A small alanine sits near the end of a helix, among leucines and charged side chains, at the site this antibody Fv faces. The target is methylated-DNA–protein-cysteine S-methyltransferase, a DNA repair protein, from Eubacteriales. Every structure and binding effect described here is a model's prediction, and none is an experimental finding.

Target sequence: MSGAAFGRVYDAVRQIPVGKVSTYGGIARLAGNPRWARVVGYALHSAPEDVPCHRVVNREGGLSDAFQPGGKETHRLLLLAEGVLFCADGSVDLAQCLWDGEAQRKDG

Starting heavy and light chains: VH: EVQLVESGGGLIQPGGSLRLSCAASGLTISKSLMHWVRQAPGKGLEWVSVLLLNGNTHYADSVKGRFTISRNNSKNTLYLQMNSLRAEDTAIYYCARDRVLGDDSWGQGTLVTVSS VL: DIQMTQSPSSVSASVGDRVTITCRASQGISNLLAWYQQKPGKAPQLLIYAASSLQSGVPPRFSGSGSGTDFTLTITSLQPEDFASYYCQQQLQTPRLTFGGGTKVEIK

Folding the sequences together gives this model.
């Protein structure tokens, strides 16, 4: 798997502001290939420590079990510390916390 | 090696105001989840306030409207502005860096005494 | 708000004794509970996070257990340096924290 592709994923995730989230599909689009949602998930498993992986959630605002020792609960705490809002069902409130990304910039 | 050093405590009359400072070294306040926690003499720990990474603040009900947490990033310092002080605010005030599950850091505290 | 009820409020014990301290949350908090030790005149120090995860540098005679609402801190062989107050603290409502009332451990 290309190191350049992972590098683009990590650069996209680094752009997510504190207190906001993106989705795997949103990051895939920013990294240059909208079909890469699974590739984004895989790349984040190997991410450098400075990459804010906790700011990436699934398309429904669902959390990841990859954050130890508490899995989804640890993921939730990391987001709560940043001021992210949650729905009653435990998913991220995407209406308020989804980052629209700089990928919406006009083609120049 | 993280150090947190509180200052600004002292004796104040009820209704007075006081600002506590927490100077940090070995960590960056603006990138840290920071709390104030207090302990009345002979009593347990009571959470007071938090400054979130996105700048949002939360307060214990007992201090809402009277206390304000803030920071100065260039001085790497956390503050607690305390207004309308009451006798029940008498406590040692600690600042703490919370790393979310483990590895937190605490200062040694500064004493605030509110007496008539 | 989540209330934390800690018992006993104090315990007298001898060096070498097994000491057990309990903490009950007013609602389920999963495993999101920390234990702190506070020696007289000193700031609190973290012992255990996520109910059972031992903080680095904490002796293995300390252990934590529990999930949901009922939690236990155990010191398996009390040492002279363990005379202190112990506090549980829920981590579920980060950024809001709640401490238990404390347990003072004294030598007979």
């Amino acid at each position: 798997m290309s190191g350049a592709a992972f590098g683009r994923v990590y650069d996209a995730v680094r752009q997510i502001p504190v207190g906001k989230v993106s989705t795997y599909g949103g990051i895939a689009r920013l990294a240059g290939n909208p079909r890469w949602a699974r590739v984004v998930g895989y790349a984040l498993h190997s991410a450098p420590e400075d990459v804010p992986c906790h700011r990436v959630v699934n398309r429904e605002g669902g959390l990841s079990d990859a954050f130890q020792p508490g899995g989804k609960e640890t993921h939730r705490l990391l987001l709560l510390a940043e001021g992210v809002l949650f729905c009653a069902d435990g998913s991220v409130d995407l209406a308020q916390c989804l980052w629209d990304g700089e990928a919406q910039r006009k083609d120049g | 090696e993280v150090q947190l050093v509180e200052s600004g405590g002292g004796l104040i009359q009820p209704g007075g105001s006081l600002r506590l400072s927490c100077a940090a070294s070995g960590l960056t306040i603006s990138k840290s989840l920071m709390h104030w926690v207090r302990q009345a003499p002979g009593k347990g720990l009571e959470w007071v306030s938090v400054l979130l990474l996105n700048g949002n603040t939360h307060y214990a009900d007992s201090v809402k409207g009277r206390f304000t947490i803030s920071r100065n990033n260039s001085k790497n310092t956390l503050y607690l502005q305390m207004n309308s002080l009451r006798a029940e605010d008498t406590a040692i005030y600690y600042c703490a860096r919370d790393r979310v599950l483990g590895d937190d850091s605490w200062g040694q505290g500064t004493l605030v005494t509110v007496s008539s | 708000d989540i209330q934390m009820t800690q018992s006993p409020s104090s315990v007298s014990a001898s060096v070498g004794d097994r000491v057990t301290i309990t903490c009950r949350a007013s609602q389920g908090i999963s495993n999101l509970l920390a234990w702190y030790q506070q020696k007289p005149g000193k700031a609190p120090q973290l012992l255990i996070y996520a109910a059972s995860s031992l903080q680095s540098g904490v002796p293995p005679r300390f252990s934590g257990s529990g999930s949901g609402t009922d939690f236990t801190l155990t010191i398996t062989s009390l040492q002279p340096e363990d005379f202190a107050s112990y506090y549980c603290q829920q981590q579920l409502q980060t950024p809001r924290l709640t401490f238990g009332g404390g347990t003072k451990v004294e030598i007979k």

Numbering is sequential along each chain. Binder residues are marked heavy or light, and all others belong to the target.

That alanine is Ala81. Its helical stretch runs from Glu73 to Glu82, with Val18, Gly19, Pro69 and Gly83 in nearby loops. At the start, heavy Leu33, Leu52, Leu53 and Asn54 gather around target Ala81 and Glu82. Heavy Val100 and Leu101 and light Leu32 and Ala50 cover the stretch from target Pro69 to Leu78. Each variant is built on the baseline, the leading design at that point, and compared with it.

## Heavy 52

Q: What happens with heavy L52A, in CDR-H2?

A: Computed binding goes down sharply. Heavy Leu52 rests against target Ala81, and with alanine in its place the model finds no reliable arrangement for the complex. A target side chain as short as alanine probably needs a partner long enough to reach it.

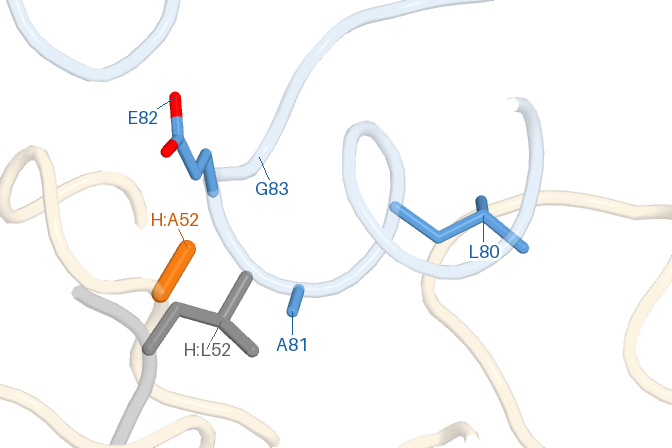
Heavy L52A near target Leu80, Ala81, Glu82 and Gly83, with the old side chain gray, the new one orange and the target's residues blue. Each close-up shows one of several predicted models, with close polar atoms joined by dashes; the discussion ignores those that don't recur across predictions.

## Light 92

Q: What does light L92D do in CDR-L3?

A: Predicted affinity increases. The leucine only grazes target Arg76 and Leu77, whereas the aspartate forms a salt bridge and a backbone hydrogen bond with Arg76. That pairing appears to outweigh having the negative Glu73 nearby. Light Ser30 also gains contact with target Glu73, and light Thr94 with target Leu80. This variant becomes the baseline.

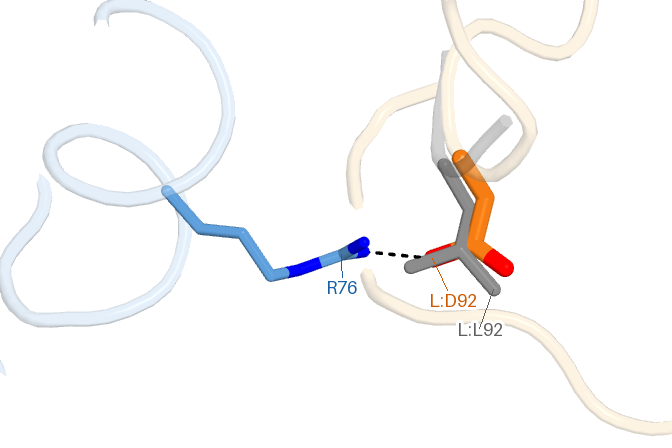
Light L92D beside target Arg76.

## Across the light loops

Q: How do light N31K, S53N and Q91R fare together?

A: The variant is expected to be a weaker binder and is dropped. Light 31 and 53 hold no lasting contact with the target before or after, and light 91 just brushes target Leu77 either way. The contacts do not explain the loss.

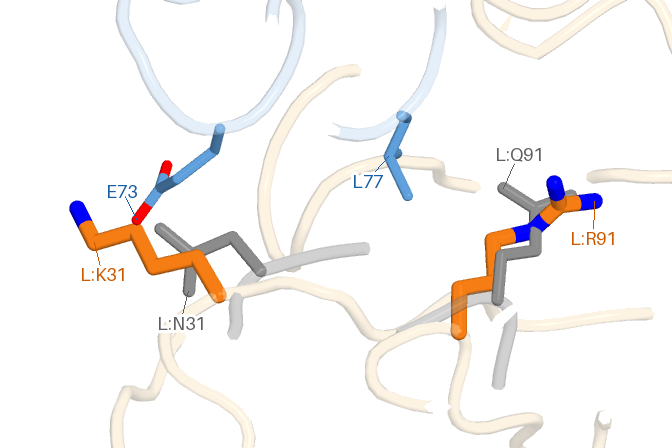
Light Q91R and N31K with target Glu73 and Leu77.

## Heavy 53

Q: Does heavy L53I, which only moves a branch in the side chain, make a difference?

A: It is predicted to impair binding. Isoleucine keeps the backbone hydrogen bond to target Ala81, still lies against Ala81 and Glu82, and even reaches Val18. Branching next to the backbone may suit this CDR-H2 position less well, but no lost contact shows it. Leucine stays.

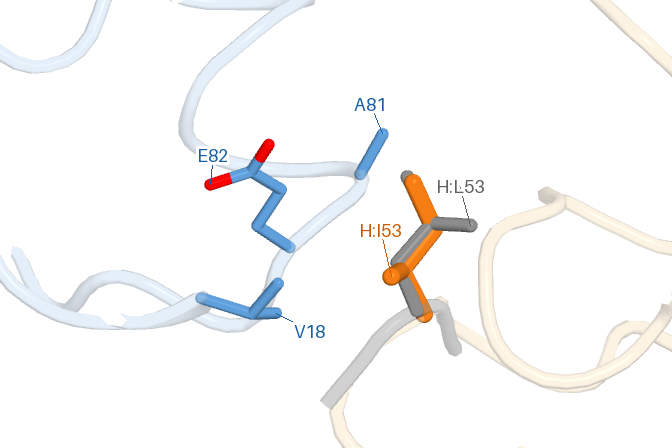
Heavy L53I among target Val18, Ala81 and Glu82.

## Heavy 101 and light 92

Q: What follows from heavy L101Y with light D92A?

A: Predicted affinity decreases steeply, and the complex cannot be modelled with confidence. Heavy Leu101, in CDR-H3, had lain against target Thr74, where a tyrosine ring may be too bulky. Alanine at light 92 cannot form the salt bridge to target Arg76. Either edit, or both, could be responsible.

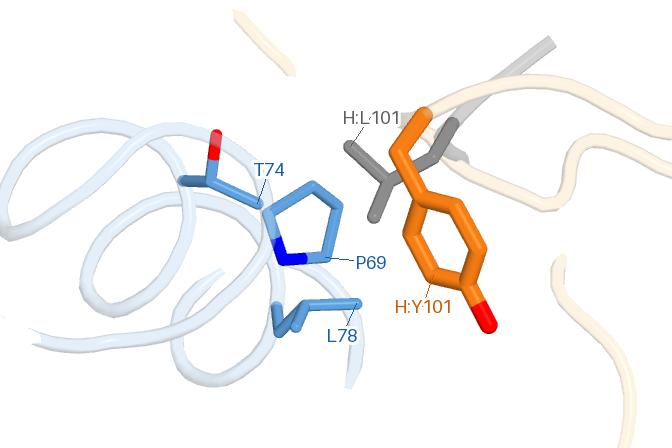
Heavy L101Y near target Pro69, Thr74 and Leu78.

## Light 91

Q: What about light Q91R by itself?

A: It is inferior by the score, so the baseline stands. Glutamine and arginine both merely skim target Leu77. The new charge finds no target partner, though the contacts give no clear reason for a penalty.

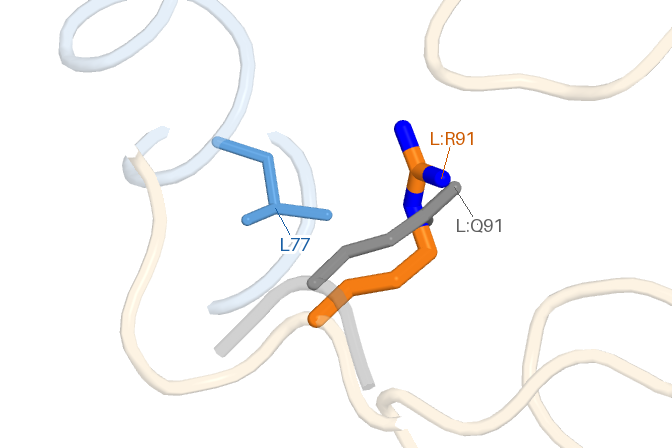
Light Q91R beside target Leu77.

## Light 32

Q: What is the effect of light L32N, in CDR-L1?

A: The variant is expected to be a much weaker binder. Light Leu32 leans on target Glu73 and Leu77, and with asparagine no dependable pose emerges. The side chains are similar in size, so the likely cost is a polar amide where nonpolar surface met Leu77.

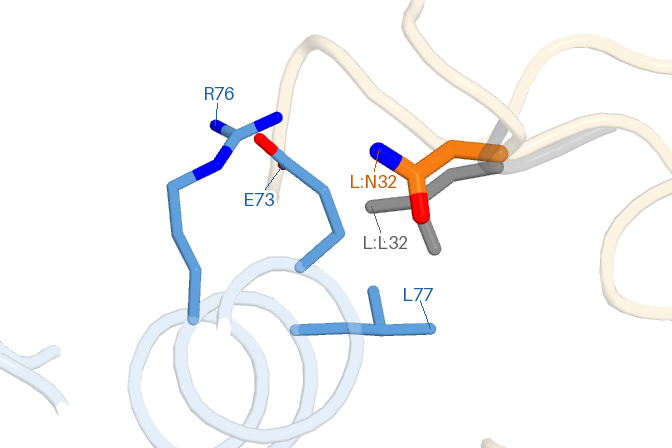
Light L32N, laid onto the earlier design's pose, with target Glu73, Arg76 and Leu77.

## Light 31

Q: And light N31K by itself?

A: Computed binding goes down, and the edit is set aside. Lysine could in principle pair with target Glu73, but here it engages the target no more than asparagine does. Light Ser30 loses touch with target Glu73 and light Thr94 with target Leu77, which suggests an indirect effect on the loops.

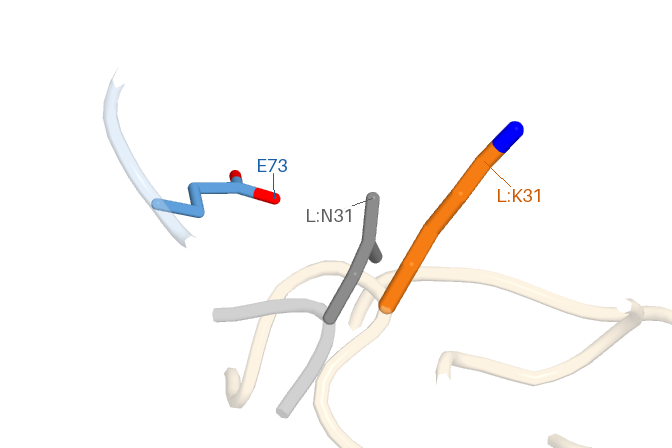
Light N31K near target Glu73.

## Heavy 53 and light 92

Q: How does heavy L53V do alongside light D92Y?

A: The pair is predicted to impair binding severely. Valine touches target Val18 but gives up the contacts with Ala81 and Glu82, including the backbone hydrogen bond. Tyrosine lies against target Arg76 and keeps the backbone hydrogen bond there, but has no charge for a salt bridge. New contacts from light Ala50 to target Pro69 and light Thr94 to target Ala81 apparently cannot make up for these losses.

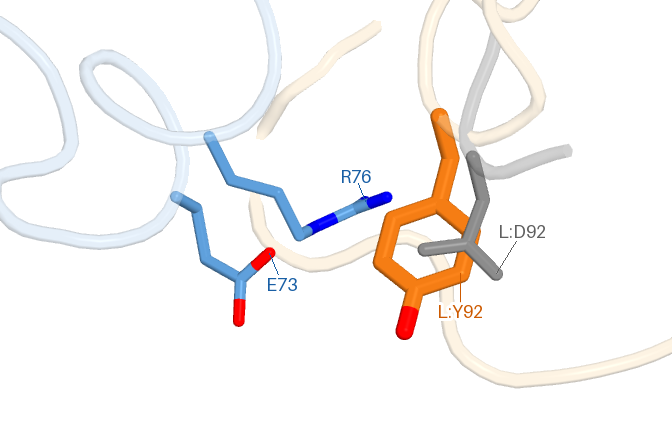
Light D92Y with target Glu73 and Arg76.

## Methionine at heavy 52

Q: What does heavy L52M do against target Ala81?

A: Predicted affinity decreases greatly, and the model cannot settle on a complex. Methionine is nonpolar and long enough, but unbranched and more flexible than leucine. Taken with heavy L52A, this suggests that the contact depends on leucine's particular shape.

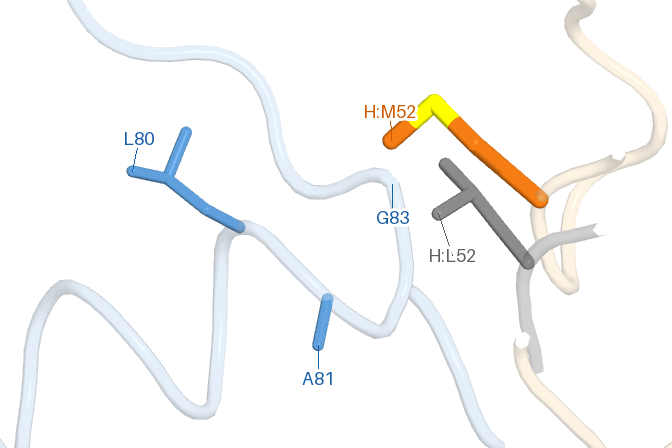
Heavy L52M near target Leu80, Ala81 and Gly83.

## Aromatic side chains

Q: What comes of heavy D98F with light S30Y and D92Y?

A: The variant is far inferior by the score, and its placement is uncertain. Heavy Asp98 had no stable target contact, light Ser30 touched target Glu73, and light Asp92 paired with target Arg76. Crowding by the rings and loss of the salt bridge are plausible causes that cannot be separated here.

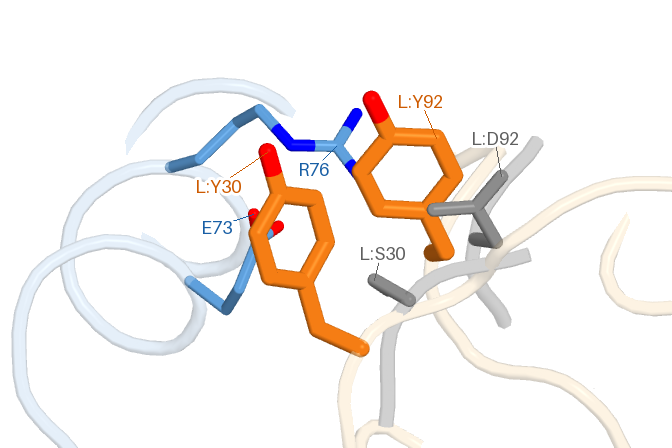
Light D92Y and S30Y, laid onto the earlier design's pose, with target Glu73 and Arg76.

## Light 31, 91 and 96

Q: What if light N31K and Q91R come with light R96P?

A: Computed binding goes up, and all three edits enter the baseline. Light 31 and 96 have no persistent target contact before or after, while light Arg91 grazes target Leu80 as well as Leu77. Light Ser30 trades its simple contact with target Glu73 for a hydrogen bond, and light Asp92 is no longer close to that glutamate's charge. Light Thr94 loses contact with target Leu77.

Light N31K and Q91R each scored lower alone, so context matters. Proline may reshape CDR-L3, or removing an arginine may offset the added positive charges. R96P is never tried alone, so the gain belongs to the combination.

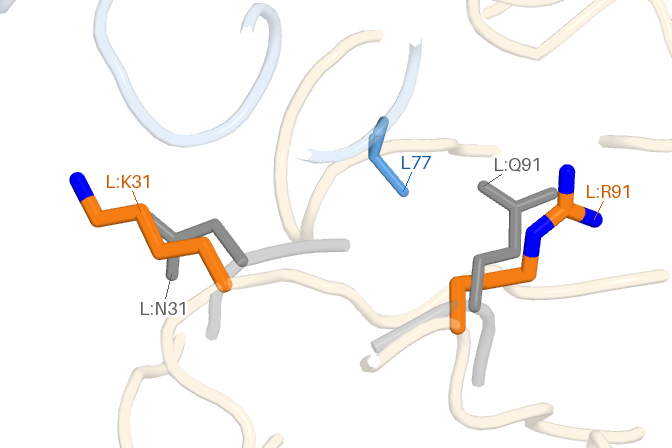
Light Q91R and N31K with target Leu77.

## Polar side chains

Q: How does the interface take heavy L33R and V100S with light L32K?

A: Computed binding goes down a long way, leaving no trustworthy pose. Heavy Leu33 had met target Ala81, heavy Val100 had covered target Leu77 and Leu78, and light Leu32 had spanned target Glu73, Arg76 and Leu77. Charged and polar groups probably suit these largely nonpolar contacts poorly, though no single edit can be blamed.

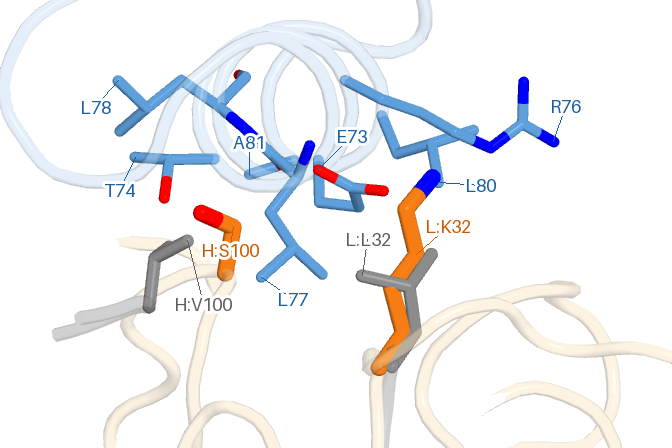
Heavy V100S and light L32K, laid onto the earlier design's pose, along the target helix from Glu73 to Ala81.

## Changes of size

Q: What results from heavy L33A and V100I with light S30F?

A: This is expected to be a far weaker binder. Heavy Ala33 still touches target Ala81, and heavy Ile100 still meets target Leu77 and Leu78. Light Phe30 rests on target Arg76 and cannot make serine's hydrogen bond to Glu73. Heavy Asn54 gains target Val18, while heavy Leu101 loses target Leu78. The missing hydrogen bond and a poorer fit may both contribute.

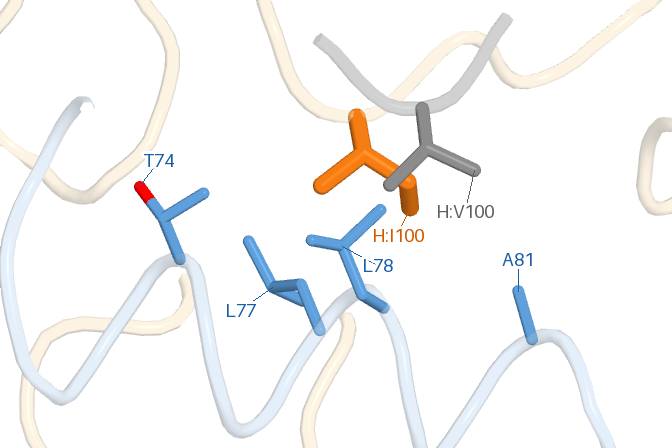
Heavy V100I with target Thr74, Leu77, Leu78 and Ala81.

## Heavy 58 and light 53

Q: What do heavy H58N and light S53N do, in the second CDR of each chain?

A: They are predicted to improve binding, and both join the baseline. Neither position makes regular contact with the target before or after, so the contacts offer no explanation. An effect on loop shape is possible, and the credit is shared.

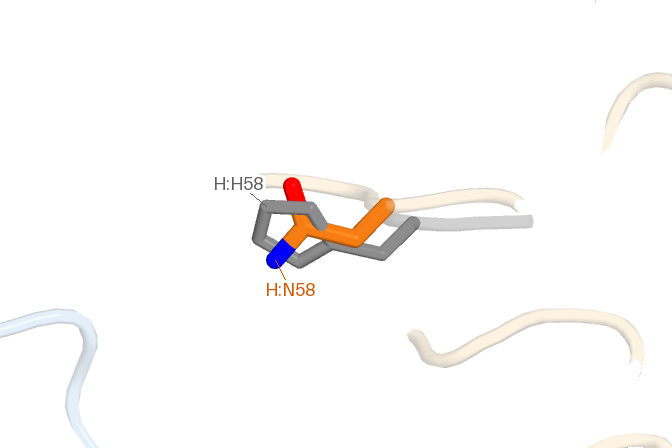
Heavy H58N, with no target residue close enough to be drawn.

## Heavy 33 and 101

Q: What happens when heavy L33F accompanies heavy L101I?

A: Predicted affinity decreases markedly, and no convincing complex forms in the model. The leucines had met target Ala81 and target Thr74 and Leu78, respectively. Both replacements are hydrophobic, which suggests that size or branching matters at one or both positions.

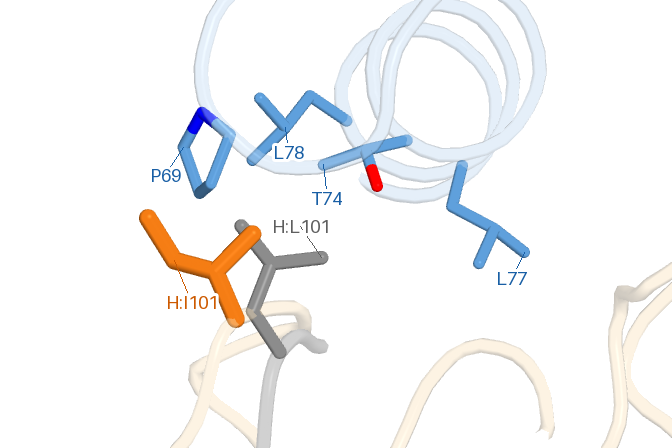
Heavy L101I near target Pro69, Thr74, Leu77 and Leu78.

## Heavy 101, light 31 and 92

Q: How does heavy L101V fare with light K31R and D92T?

A: It is much inferior by the score. Valine loses target Leu78 and scarcely reaches Thr74. Light Lys31, which in this baseline lies against target Glu73, gives way to an arginine that just brushes target Gly70. Threonine loses both bonds to target Arg76 and only grazes Leu80. The binder moves on the target, with light Leu32 leaving Arg76 and light Ser30 coming to rest on Glu73. Several weakened anchors probably act together.

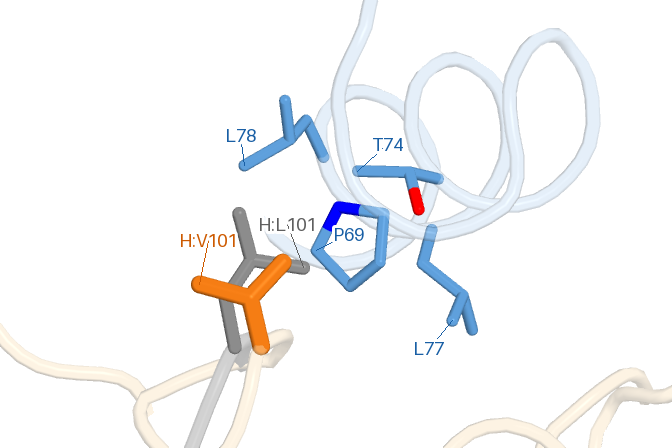
Heavy L101V with target Pro69, Thr74, Leu77 and Leu78.

## Light 50

Q: What does light A50I change in CDR-L2?

A: Computed binding stays about level, and the baseline is kept. Isoleucine settles against target Leu77, which alanine hardly reaches. However, heavy Leu101 loses target Leu78 and light Lys31 loses target Glu73, so gain and losses may cancel.

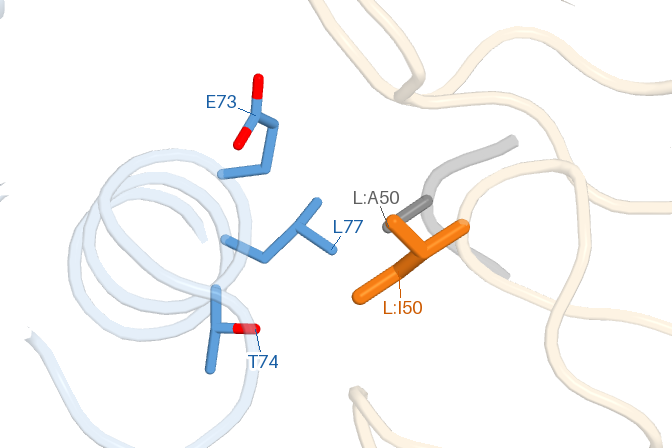
Light A50I with target Glu73, Thr74 and Leu77.

## The resulting design

The best design overall carries heavy H58N and light N31K, S53N, Q91R, L92D and R96P. It is expected to be a much stronger binder than the start, and its interface is modelled with confidence.

Final heavy and light chains: VH: EVQLVESGGGLIQPGGSLRLSCAASGLTISKSLMHWVRQAPGKGLEWVSVLLLNGNTNYADSVKGRFTISRNNSKNTLYLQMNSLRAEDTAIYYCARDRVLGDDSWGQGTLVTVSS VL: DIQMTQSPSSVSASVGDRVTITCRASQGISKLLAWYQQKPGKAPQLLIYAASNLQSGVPPRFSGSGSGTDFTLTITSLQPEDFASYYCQQRDQTPPLTFGGGTKVEIK

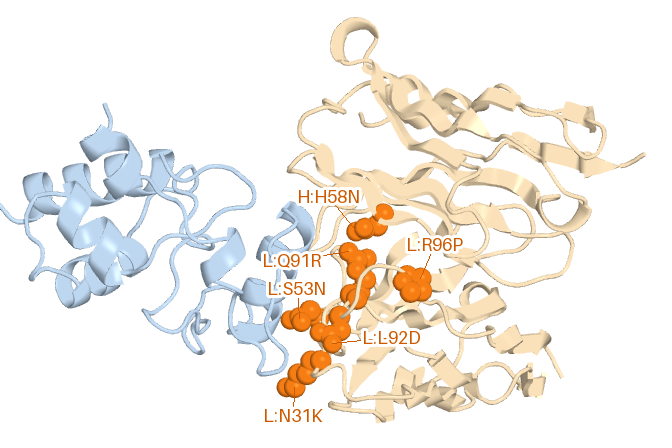
The whole final complex, with the target pale blue, the binder pale orange and side chains that differ from the start as orange spheres.

## What the target wants

The predictions favor closely fitted aliphatic side chains along the helix. Around target Ala81 and Glu82, that means leucines at heavy 33, 52 and 53, with backbone hydrogen bonding from heavy Leu53 to Ala81 and a hydrogen bond from heavy Asn54 to the backbone of Glu82. Over target Thr74, Leu77 and Leu78, it means heavy Val100, heavy Leu101 and light Leu32. The evidence is clearest at heavy 52, heavy 53 and light 32, which were each edited alone.

At the charged edge, the predictions favor aspartate at light 92 for target Arg76. The leading design also places a small hydrogen-bonding serine at light 30 and a lysine at light 31 against target Glu73, though that lysine is accepted only in combination.

They argue against polar groups in the nonpolar contacts, and against treating other hydrophobic residues as equivalents of leucine. Every variant that gives up the salt bridge to target Arg76 scores far lower, although each carries other edits too. Positions with little or no target contact can move predicted binding either way, so they are best judged together with their neighbors.